Designing an antibody against small ribosomal subunit protein uS17

This site on small ribosomal subunit protein uS17 poses a problem of mixed chemistry. Acidic and basic side chains lie close together, many of them on loops, beside a short hydrophobic stretch of strand. An antibody has to fit all of these while paying the cost of stripping water from the polar groups it covers.

Target sequence: MNKNEKMVRSLMGTVVSNKMNDTVVVRVERRVKHPKYGKFIKRSTKIHAHDKGNEGQIGDIVTIRECRPISKTKSWTLVKINERAEKVE

Starting antibody Fv: VH: QVQLQQSGPRLVRPSQTLSLTCAISGDSISSRRASWSWIRQSPSRGLEWLGRTYYGKRWVNDYAVSVKSRITVNPDTSRNQFTLQLNSVTPEDTALYYCARLDDTSQTFDIWGQGTLVTVSS VL: QSALTQPASVSGSPGQSITISCTGTSSDVERFLGFSWYQQHPDKAPKVLLYEGKKYSSGVSSRFSGSKSGNTASLTISGLQAEDQADYHCSSYADDYTWVFGGGTKLTVL

The predicted pose of the binder on its target:
């Protein structure tokens, strides 16, 4: 069994857009060491993830997982909604 | 309080279509926090998830591989209900059928219908 | 054959603790994203107890607890009571939007 082929990268982030069909844009934060000052700082990136039917909504905390490219810009898929955004009503 | 009420015939002949309905009260079928599933139970197979329907920006279905070629789950927003259609049934489809709400944060089936025992027999 | 394996039965005496295991058994088990437990009394629908080791609601007794190690989830019932006699099902879901159940475990309270 090839264990390296079973390692699928997962990231957690916040949905910042769901305007594109079957796609959410997820902001993922990371901590990096500042090259001059040595302390850790936060950086973020936006990842386009496949989301069949746009189940994810802006503000949701979601888990995305690496997948085979669905399109030129989509190689991630939404696999879990960890927390729903607060909704009035 | 959320309740699911099932209806449909309890005897289906082989090769026919099994059709069941689940009426929802106390929640909306278009809820952004839930999806709506069918699950069956038999002595030989235990609990078996069959499929779901949910509303994001459009109505979408997910189906278990074992039944994907034969199953349809349809929402009916005007009646706040959803249906199961399982085509070309055999005696292997004899089971206690449940509808259930899937809570999409916990990914658990937290509200269940009363169950309908469907027998597939001539 | 389920992708989740449970013992067919377990038993215990009132006041004891028992543990029911649920083990992923296929090459696809690493795609599972969380484990949950359901209790089912005769002639009733299953009732969710735990998800990812947490009680589903405050109505679930604190005697029920869950843990996970590798591909094995465990349900522990402490202070066993006669009313705990039921079938117990583990469940998980995968990154392809599918849900699976274990074969179920019949708990007998002696």

All structures and binding effects described here are computed predictions, not experimental results. Antibody residues are marked VH or VL and numbered sequentially along each chain, and unmarked residues belong to the target. Each round is compared with the parent sequence, the best design so far, and its substitutions carry forward only where stated.

Q: What happens with VH Arg32 to Asn and VL Leu33 to Trp?

A: The pair is predicted to be neutral. In CDR-H1, the arginine's contact with Gln57 and its backbone hydrogen bond to Arg84 disappear. In CDR-L1, tryptophan keeps the leucine's contact with Val79 and also reaches Arg65 and Cys67. Gains may offset losses, but the antibody also docks differently, which blurs the comparison.

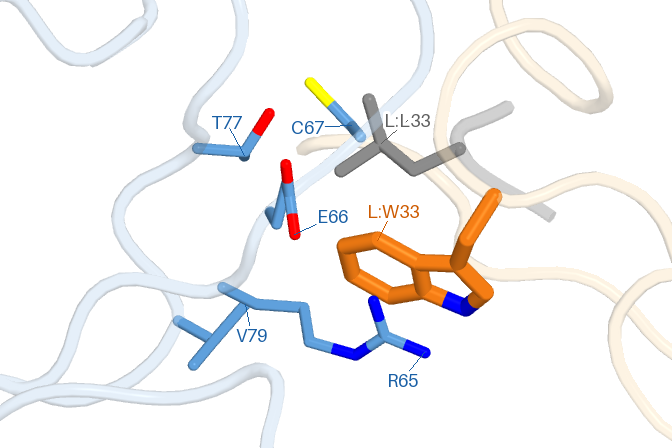
VL Leu33 to Trp near Arg65, Cys67 and Val79, with the old binder overlaid on the new pose, the old side chain gray, the new one orange and target residues blue. Only one of the repeated predictions is pictured each time, with dashes for its possible hydrogen bonds; the description keeps to bonds found in a majority of the models.

Q: What about VH Arg32 to Ser, VH Asp104 to Asn, VL Arg31 to Tyr and VL Asp95 to Pro?

A: Predicted affinity holds about level. Serine keeps the backbone bond to Arg84 but leaves Gln57. In CDR-H3, asparagine gives up a salt bridge to Arg84 and hydrogen-bonds to Glu55, which the aspartate probably repels. That relief may help offset proline's loss of the Arg65 salt bridge. VL position 31 stays uninvolved.

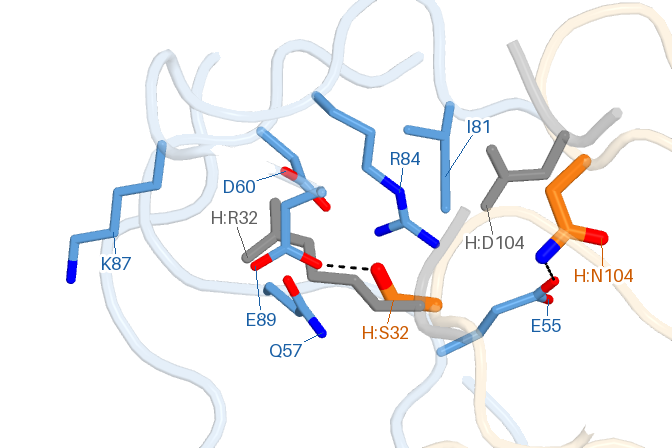
VH Arg32 to Ser and VH Asp104 to Asn, with Glu55, Gln57 and Arg84.

Q: How do VH Arg58 to Gly, VL Glu30 to Asp, VL Glu52 to Ala and VL Tyr97 to Glu fare?

A: They are predicted to be very harmful, and no reliable complex emerges. Glycine cannot keep the VH Arg58 salt bridge to Asp22, nor alanine the VL Glu52 bridge to Lys80. These are plausible causes, as is removing the tyrosine that bonds to the Leu78 backbone.

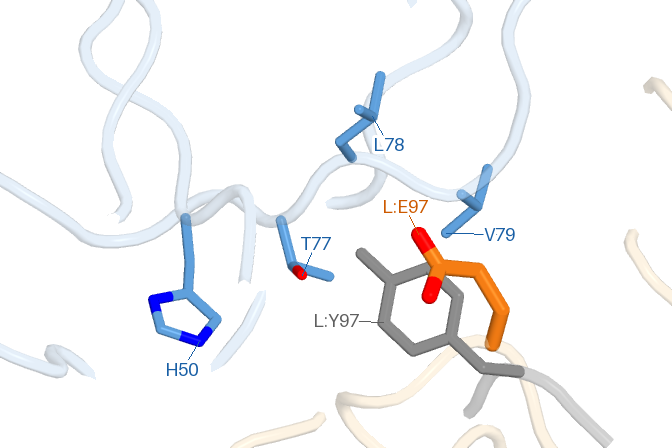
VL Tyr97 to Glu, with His50, Leu78 and Val79.

Q: What follows from VH Asp104 to Arg, VH Gln107 to Tyr, VL Arg31 to Gly and VL Lys55 to Pro?

A: Predicted affinity falls, and the binding geometry is uncertain. Of the replaced residues, only VH Asp104 consistently touches the target. Reversing its charge could turn attraction to Arg84 into repulsion.

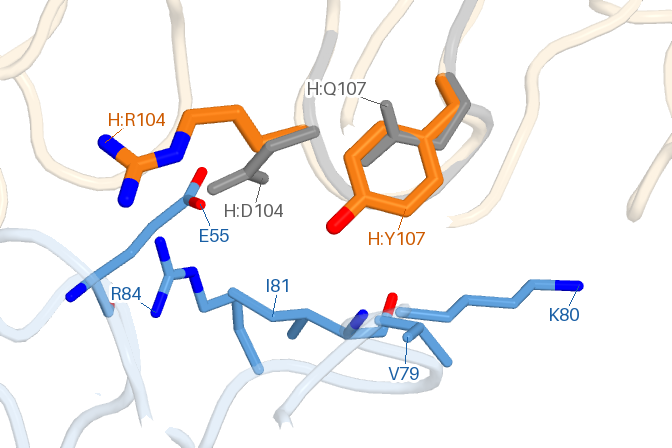
VH Asp104 to Arg and VH Gln107 to Tyr, overlaid on the earlier pose near Glu55, Lys80 and Arg84.

Q: What is the effect of VH Arg58 to Lys, VL Ser27 to Asn, VL Glu30 to Asp and VL Leu33 to Ile?

A: The set is predicted to be strongly deleterious, with no trustworthy structure to explain why. Lysine keeps the charge but may not reproduce arginine's flat, forked approach to Asp22. Isoleucine's branching might also fit Val79 less well.

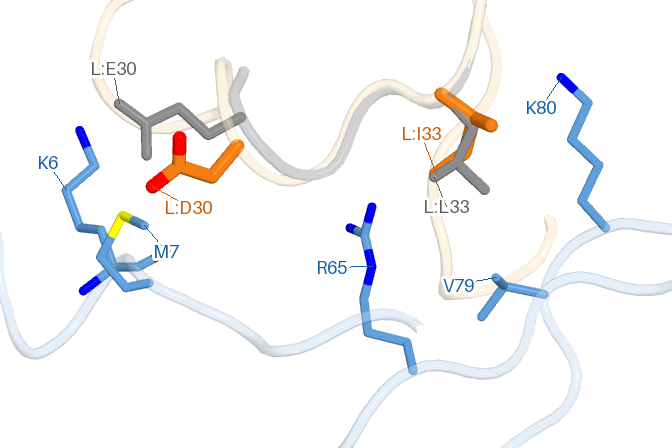
VL Glu30 to Asp and VL Leu33 to Ile, overlaid on the earlier pose near Lys6, Arg65 and Val79.

Q: And VH Arg58 to Ser, VL Arg31 to Glu, VL Leu33 to Glu and VL Tyr97 to Met?

A: Predicted affinity falls steeply, and the antibody cannot be placed reliably. Serine is probably too short to reach Asp22, the leucine against hydrophobic Val79 becomes charged, and methionine has no hydroxyl to offer the Leu78 backbone.

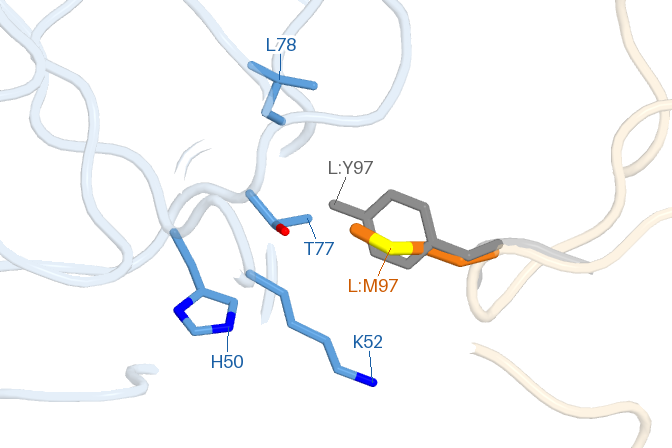
VL Tyr97 to Met, overlaid on the earlier pose near His50, Thr77 and Leu78.

Q: What do VH Tyr54 to Phe and VH Asp104 to Thr do?

A: They are predicted to be beneficial, and both enter the parent sequence. In CDR-H2, phenylalanine still lies against Glu55 but gives up the hydrogen bond to the Lys52 backbone. Threonine replaces the Arg84 salt bridge with a hydrogen bond and removes a negative charge beside Glu55. An uncharged residue may suit this spot between opposite charges, though either substitution could account for the gain.

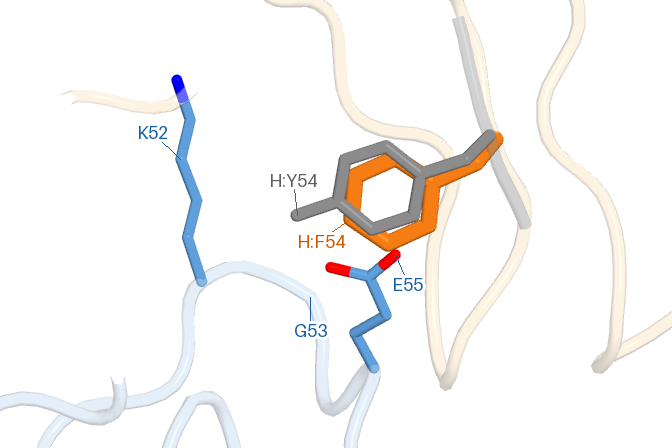
VH Tyr54 to Phe, with Lys52, Gly53 and Glu55.

Q: What comes of VH Arg58 to Tyr, VH Val60 to Ala, VL Phe32 to Tyr and VL Tyr93 to Thr?

A: Predicted affinity rises, and all four carry forward. VH Tyr58 trades the Asp22 salt bridge for a hydrogen bond, rests on Gly53 and bonds to its backbone, suggesting that reach and shape matter more here than charge. VH Ala60 still touches Lys52. VL Thr93 loses the contact with Lys80, and VL position 32 has no lasting partner before or after.

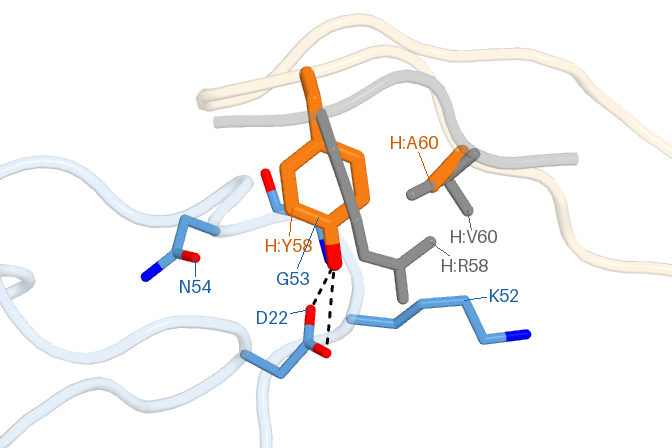
VH Arg58 to Tyr and VH Val60 to Ala, with Asp22, Lys52 and Gly53.

Q: How about VH Lys57 to Asn, VH Thr105 to Val, VL Arg31 to Val and VL Leu33 to Tyr?

A: This round is predicted to be harmless, without a gain. Asparagine loses the lysine's bonds to Lys19 and Asn21 but keeps those to Asn18 and Gly53. VH Val105 shifts from Ile81 and Asn82 toward Arg84, and VL Tyr33 still covers Val79. The contacts that matter may simply survive.

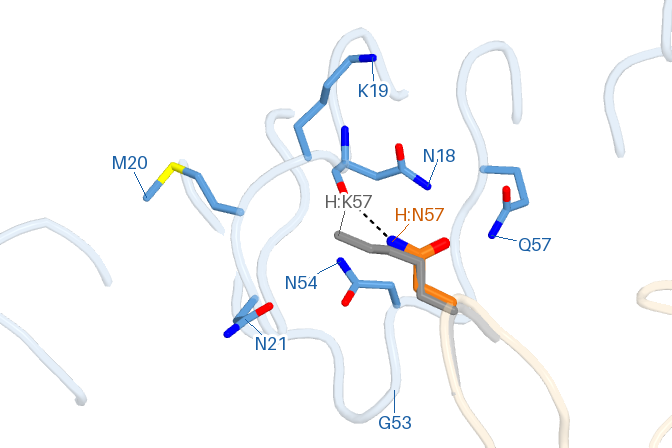
VH Lys57 to Asn, with Asn18, Lys19, Asn21 and Gly53.

Q: What happens with VH Phe54 to Pro, VH Tyr58 to Lys, VH Thr104 to His and VL Asp96 to Tyr?

A: The combination is predicted to be harmful, and the antibody sits differently. Without their rings, the two CDR-H2 positions let go of Asp22, Lys52, Gly53 and Glu55. Histidine meets Asn82 instead of Ile81. The new VL tyrosine reaches Leu78 and Val79, apparently too little to compensate.

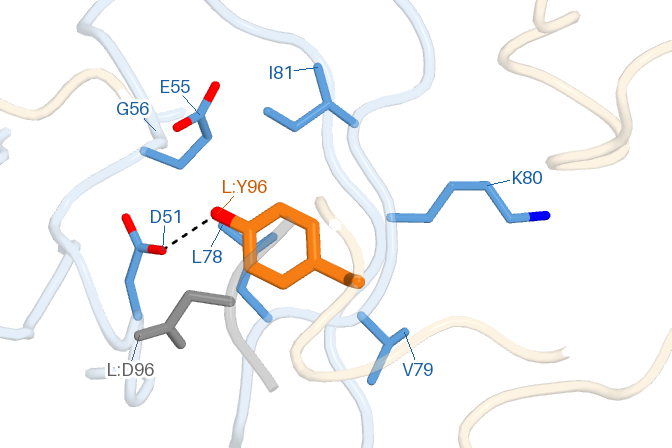
VL Asp96 to Tyr near Leu78 and Val79, with the old binder overlaid on the new pose.

Q: How do VH Lys57 to Gln, VH Thr105 to Ala, VL Glu52 to Ala and VL Tyr97 to Arg fare?

A: Predicted affinity falls. VH Ala105 only grazes Asn82, where threonine spans Ile81 to Glu83, and VL Ala52 loses the Lys80 salt bridge. Glutamine keeps the Gly53 pairing but drops Lys19 and Asn21. Arginine forms salt bridges with Asp51 and Glu55, so new charge pairs do not guarantee a better design.

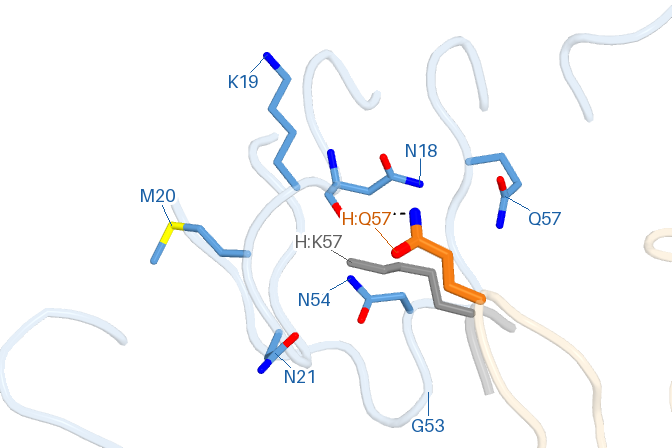
VH Lys57 to Gln, with Asn18, Gly53 and Asn54.

Q: What about VH Arg32 to Glu, VH Asn61 to Tyr, VH Thr105 to Leu and VL Tyr97 to Val?

A: These are predicted to be severely deleterious. The old residues engage Gln57, Lys52, Val79 and the stretch from Ile81 to Arg84. With no dependable model of the new complex, the charge reversal cannot be separated from the changes in size.

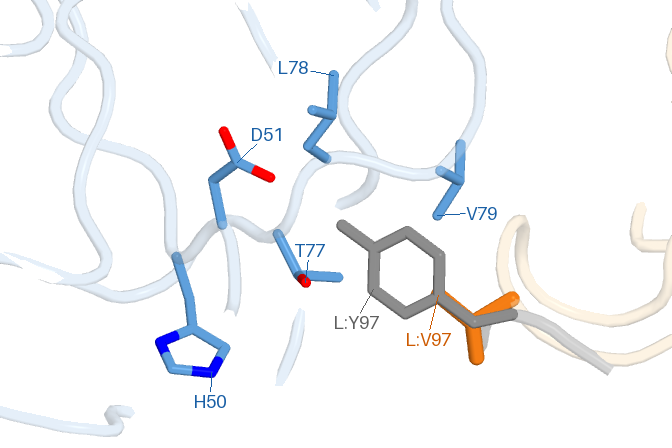
VL Tyr97 to Val, overlaid on the earlier pose near Leu78 and Val79.

Q: What follows from VH Tyr58 to Ser, VH Thr104 to Arg, VH Gln107 to Tyr and VL Tyr97 to His?

A: Predicted affinity falls sharply. Serine loses Asp22. Arginine pairs with Glu55 but brings positive charge close to Arg84, while neighbouring VH Thr105 leaves Asn82 and Glu83. These costs seem to outweigh the new bonds from tyrosine to the Ile81 backbone and from histidine to the Leu78 backbone.

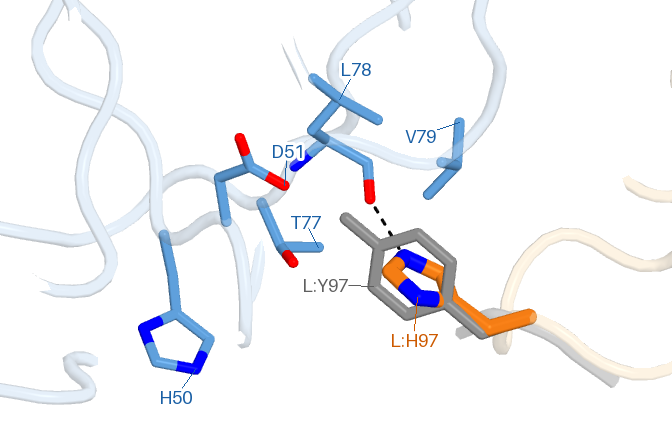
VL Tyr97 to His, with His50, Leu78 and Val79.

Q: And VH Lys57 to Arg, VH Thr104 to Leu, VH Thr105 to Val and VH Gln107 to Arg?

A: The predicted effect is neutral. VH Arg57 retains most of the lysine's partners, and VH Arg107 meets Val79 and Lys80 as glutamine does. Leucine moves from Ile81 to Glu55, and valine settles against Arg84, in what looks like an even exchange.

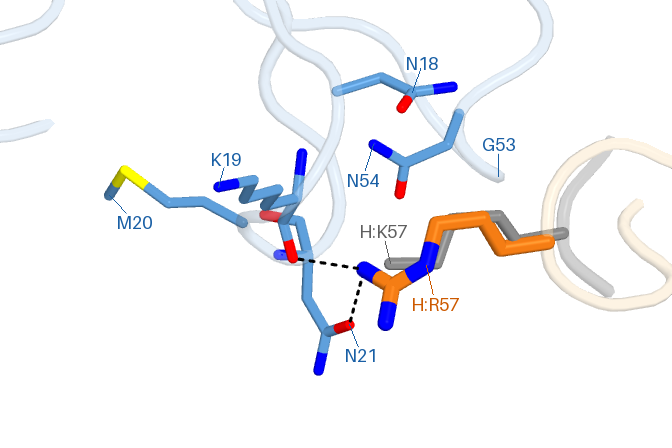
VH Lys57 to Arg, with Lys19, Asn21, Gly53 and Asn54.

Q: What do VH Thr105 to Val and VL Leu33 to Tyr do as a pair?

A: Predicted affinity is essentially unchanged. Valine, similar in shape to threonine, keeps Glu83 and exchanges Ile81 and Asn82 for Arg84. Tyrosine stays on Val79, leaves Lys80 and hydrogen-bonds to Arg65. VL Arg31 now also lies near Arg65, and their repulsion may cancel any benefit.

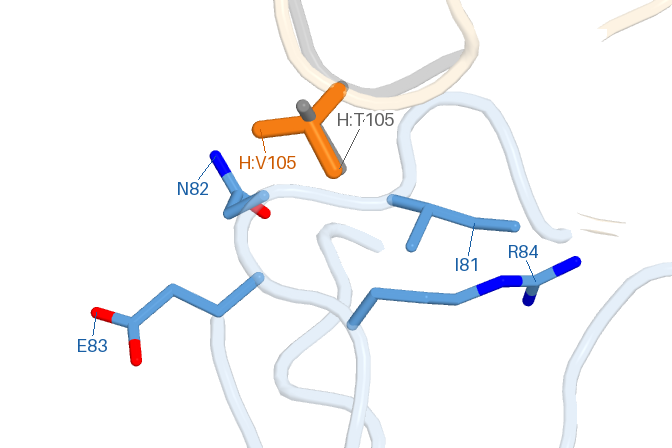
VH Thr105 to Val, with Ile81, Asn82, Glu83 and Arg84.

Q: What is the effect of VH Lys57 to Ser, VH Asp103 to Pro, VH Thr105 to Val and VH Gln107 to Arg?

A: The set is predicted to be helpful and joins the parent sequence. Serine gives up Asn18, Lys19 and Asn21 but keeps Gly53 and Asn54. Valine lies along Asn82 to Arg84, while arginine loses the Val79 bond and stays against Lys80 despite their like charges. Elsewhere, VH Arg32 gains Val88 and Glu89, and VH Arg33 gains Arg84. Proline, like the aspartate, has no regular target partner. It may help shape CDR-H3, but no round tests it alone.

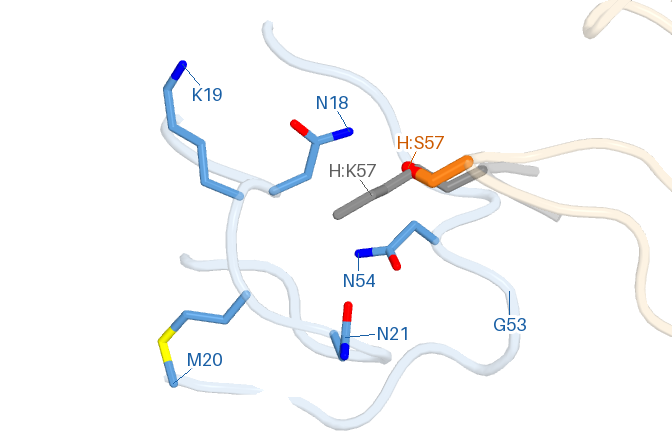
VH Lys57 to Ser, with Asn18, Lys19, Gly53 and Asn54.

Q: What comes of VH Ser57 to Asp, VH Ala60 to Ser, VH Val105 to Glu and VH Arg107 to Lys?

A: This round is predicted to be very harmful and yields no convincing docked arrangement. Judging from the parent sequence's contacts, glutamate could be repelled by Glu83, and aspartate would put a charge against Gly53 and Asn54. Both explanations are tentative.

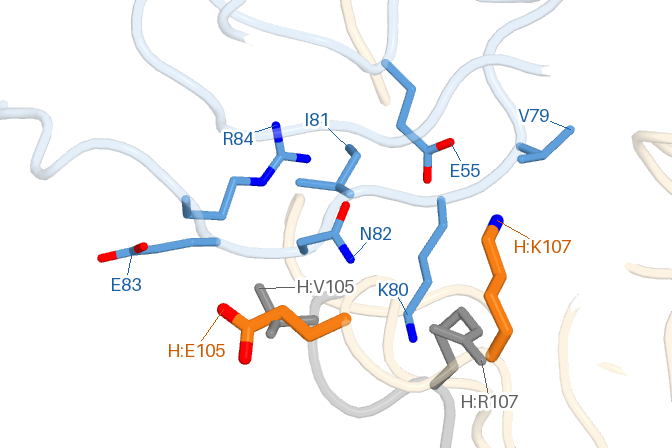
VH Val105 to Glu and VH Arg107 to Lys, with Lys80, Glu83 and Arg84.

Q: How do VH Gly56 to Ser and VH Ser57 to Arg fare?

A: Predicted affinity falls a long way. Serine bonds to Asn54 and Gln57, which glycine only brushes, and arginine adds bonds to the backbone from Asn18 to Met20. However, CDR-H1 loses packing against Gln57, Arg84 and Glu89. Since VH Arg57 appears in an earlier neutral round, suspicion falls on losing glycine's small size and flexibility, although the surrounding sequence also differs.

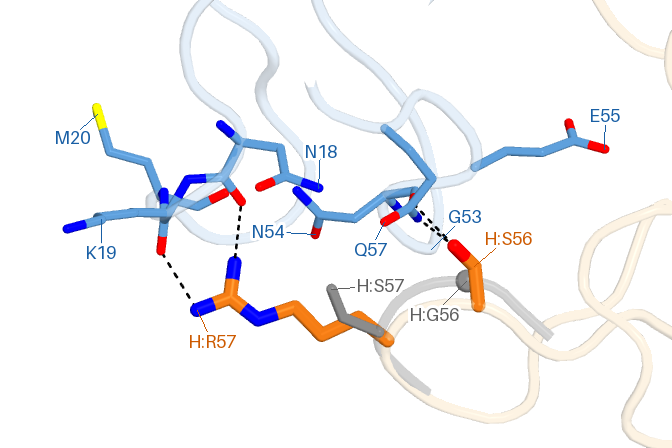
VH Gly56 to Ser and VH Ser57 to Arg, with Asn18, Lys19, Met20, Asn54 and Gln57.

The best design comes from the sixteenth round and includes the substitutions of the seventh and eighth. It is predicted to bind far better than the starting antibody, with a confidently modelled interface.

Final sequence: VH: QVQLQQSGPRLVRPSQTLSLTCAISGDSISSRRASWSWIRQSPSRGLEWLGRTFYGSYWANDYAVSVKSRITVNPDTSRNQFTLQLNSVTPEDTALYYCARLPTVSRTFDIWGQGTLVTVSS VL: QSALTQPASVSGSPGQSITISCTGTSSDVERYLGFSWYQQHPDKAPKVLLYEGKKYSSGVSSRFSGSKSGNTASLTISGLQAEDQADYHCSSTADDYTWVFGGGTKLTVL

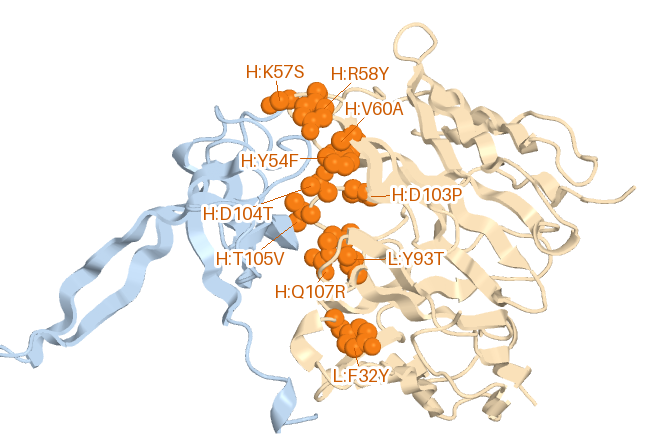
The whole final complex, with the target pale blue, the binder pale orange and side chains that differ from the start as orange spheres.

Against this target, the predictions favor a CDR-H2 that follows the loop from Lys52 to Glu55. That means rings at VH Phe54 and VH Tyr58, the latter reaching Asp22, and small residues at VH Gly56, VH Ser57 and VH Ala60. Salt bridges join VH Arg52 to Glu55 and VH Asp62 to Lys52. In CDR-H3, compact, uncharged VH Thr104 and VH Val105 cover Ile81 to Arg84, while the long side chains of VH Arg32 and VH Arg33 engage the target's tail. Hydrophobic VL Leu33 and aromatic VL Tyr97 cover Val79, and acidic VL Glu52 and VL Asp95 pair with Lys80 and Arg65.

The predictions disfavor glycine, serine or lysine at VH position 58, arginine at VH position 104, and replacing VH Gly56, VL Glu52 or VL Tyr97, though each warning rests on substitutions made in groups. Overall, they favor preserving the fit across the whole site over adding hydrogen bonds or salt bridges at one spot.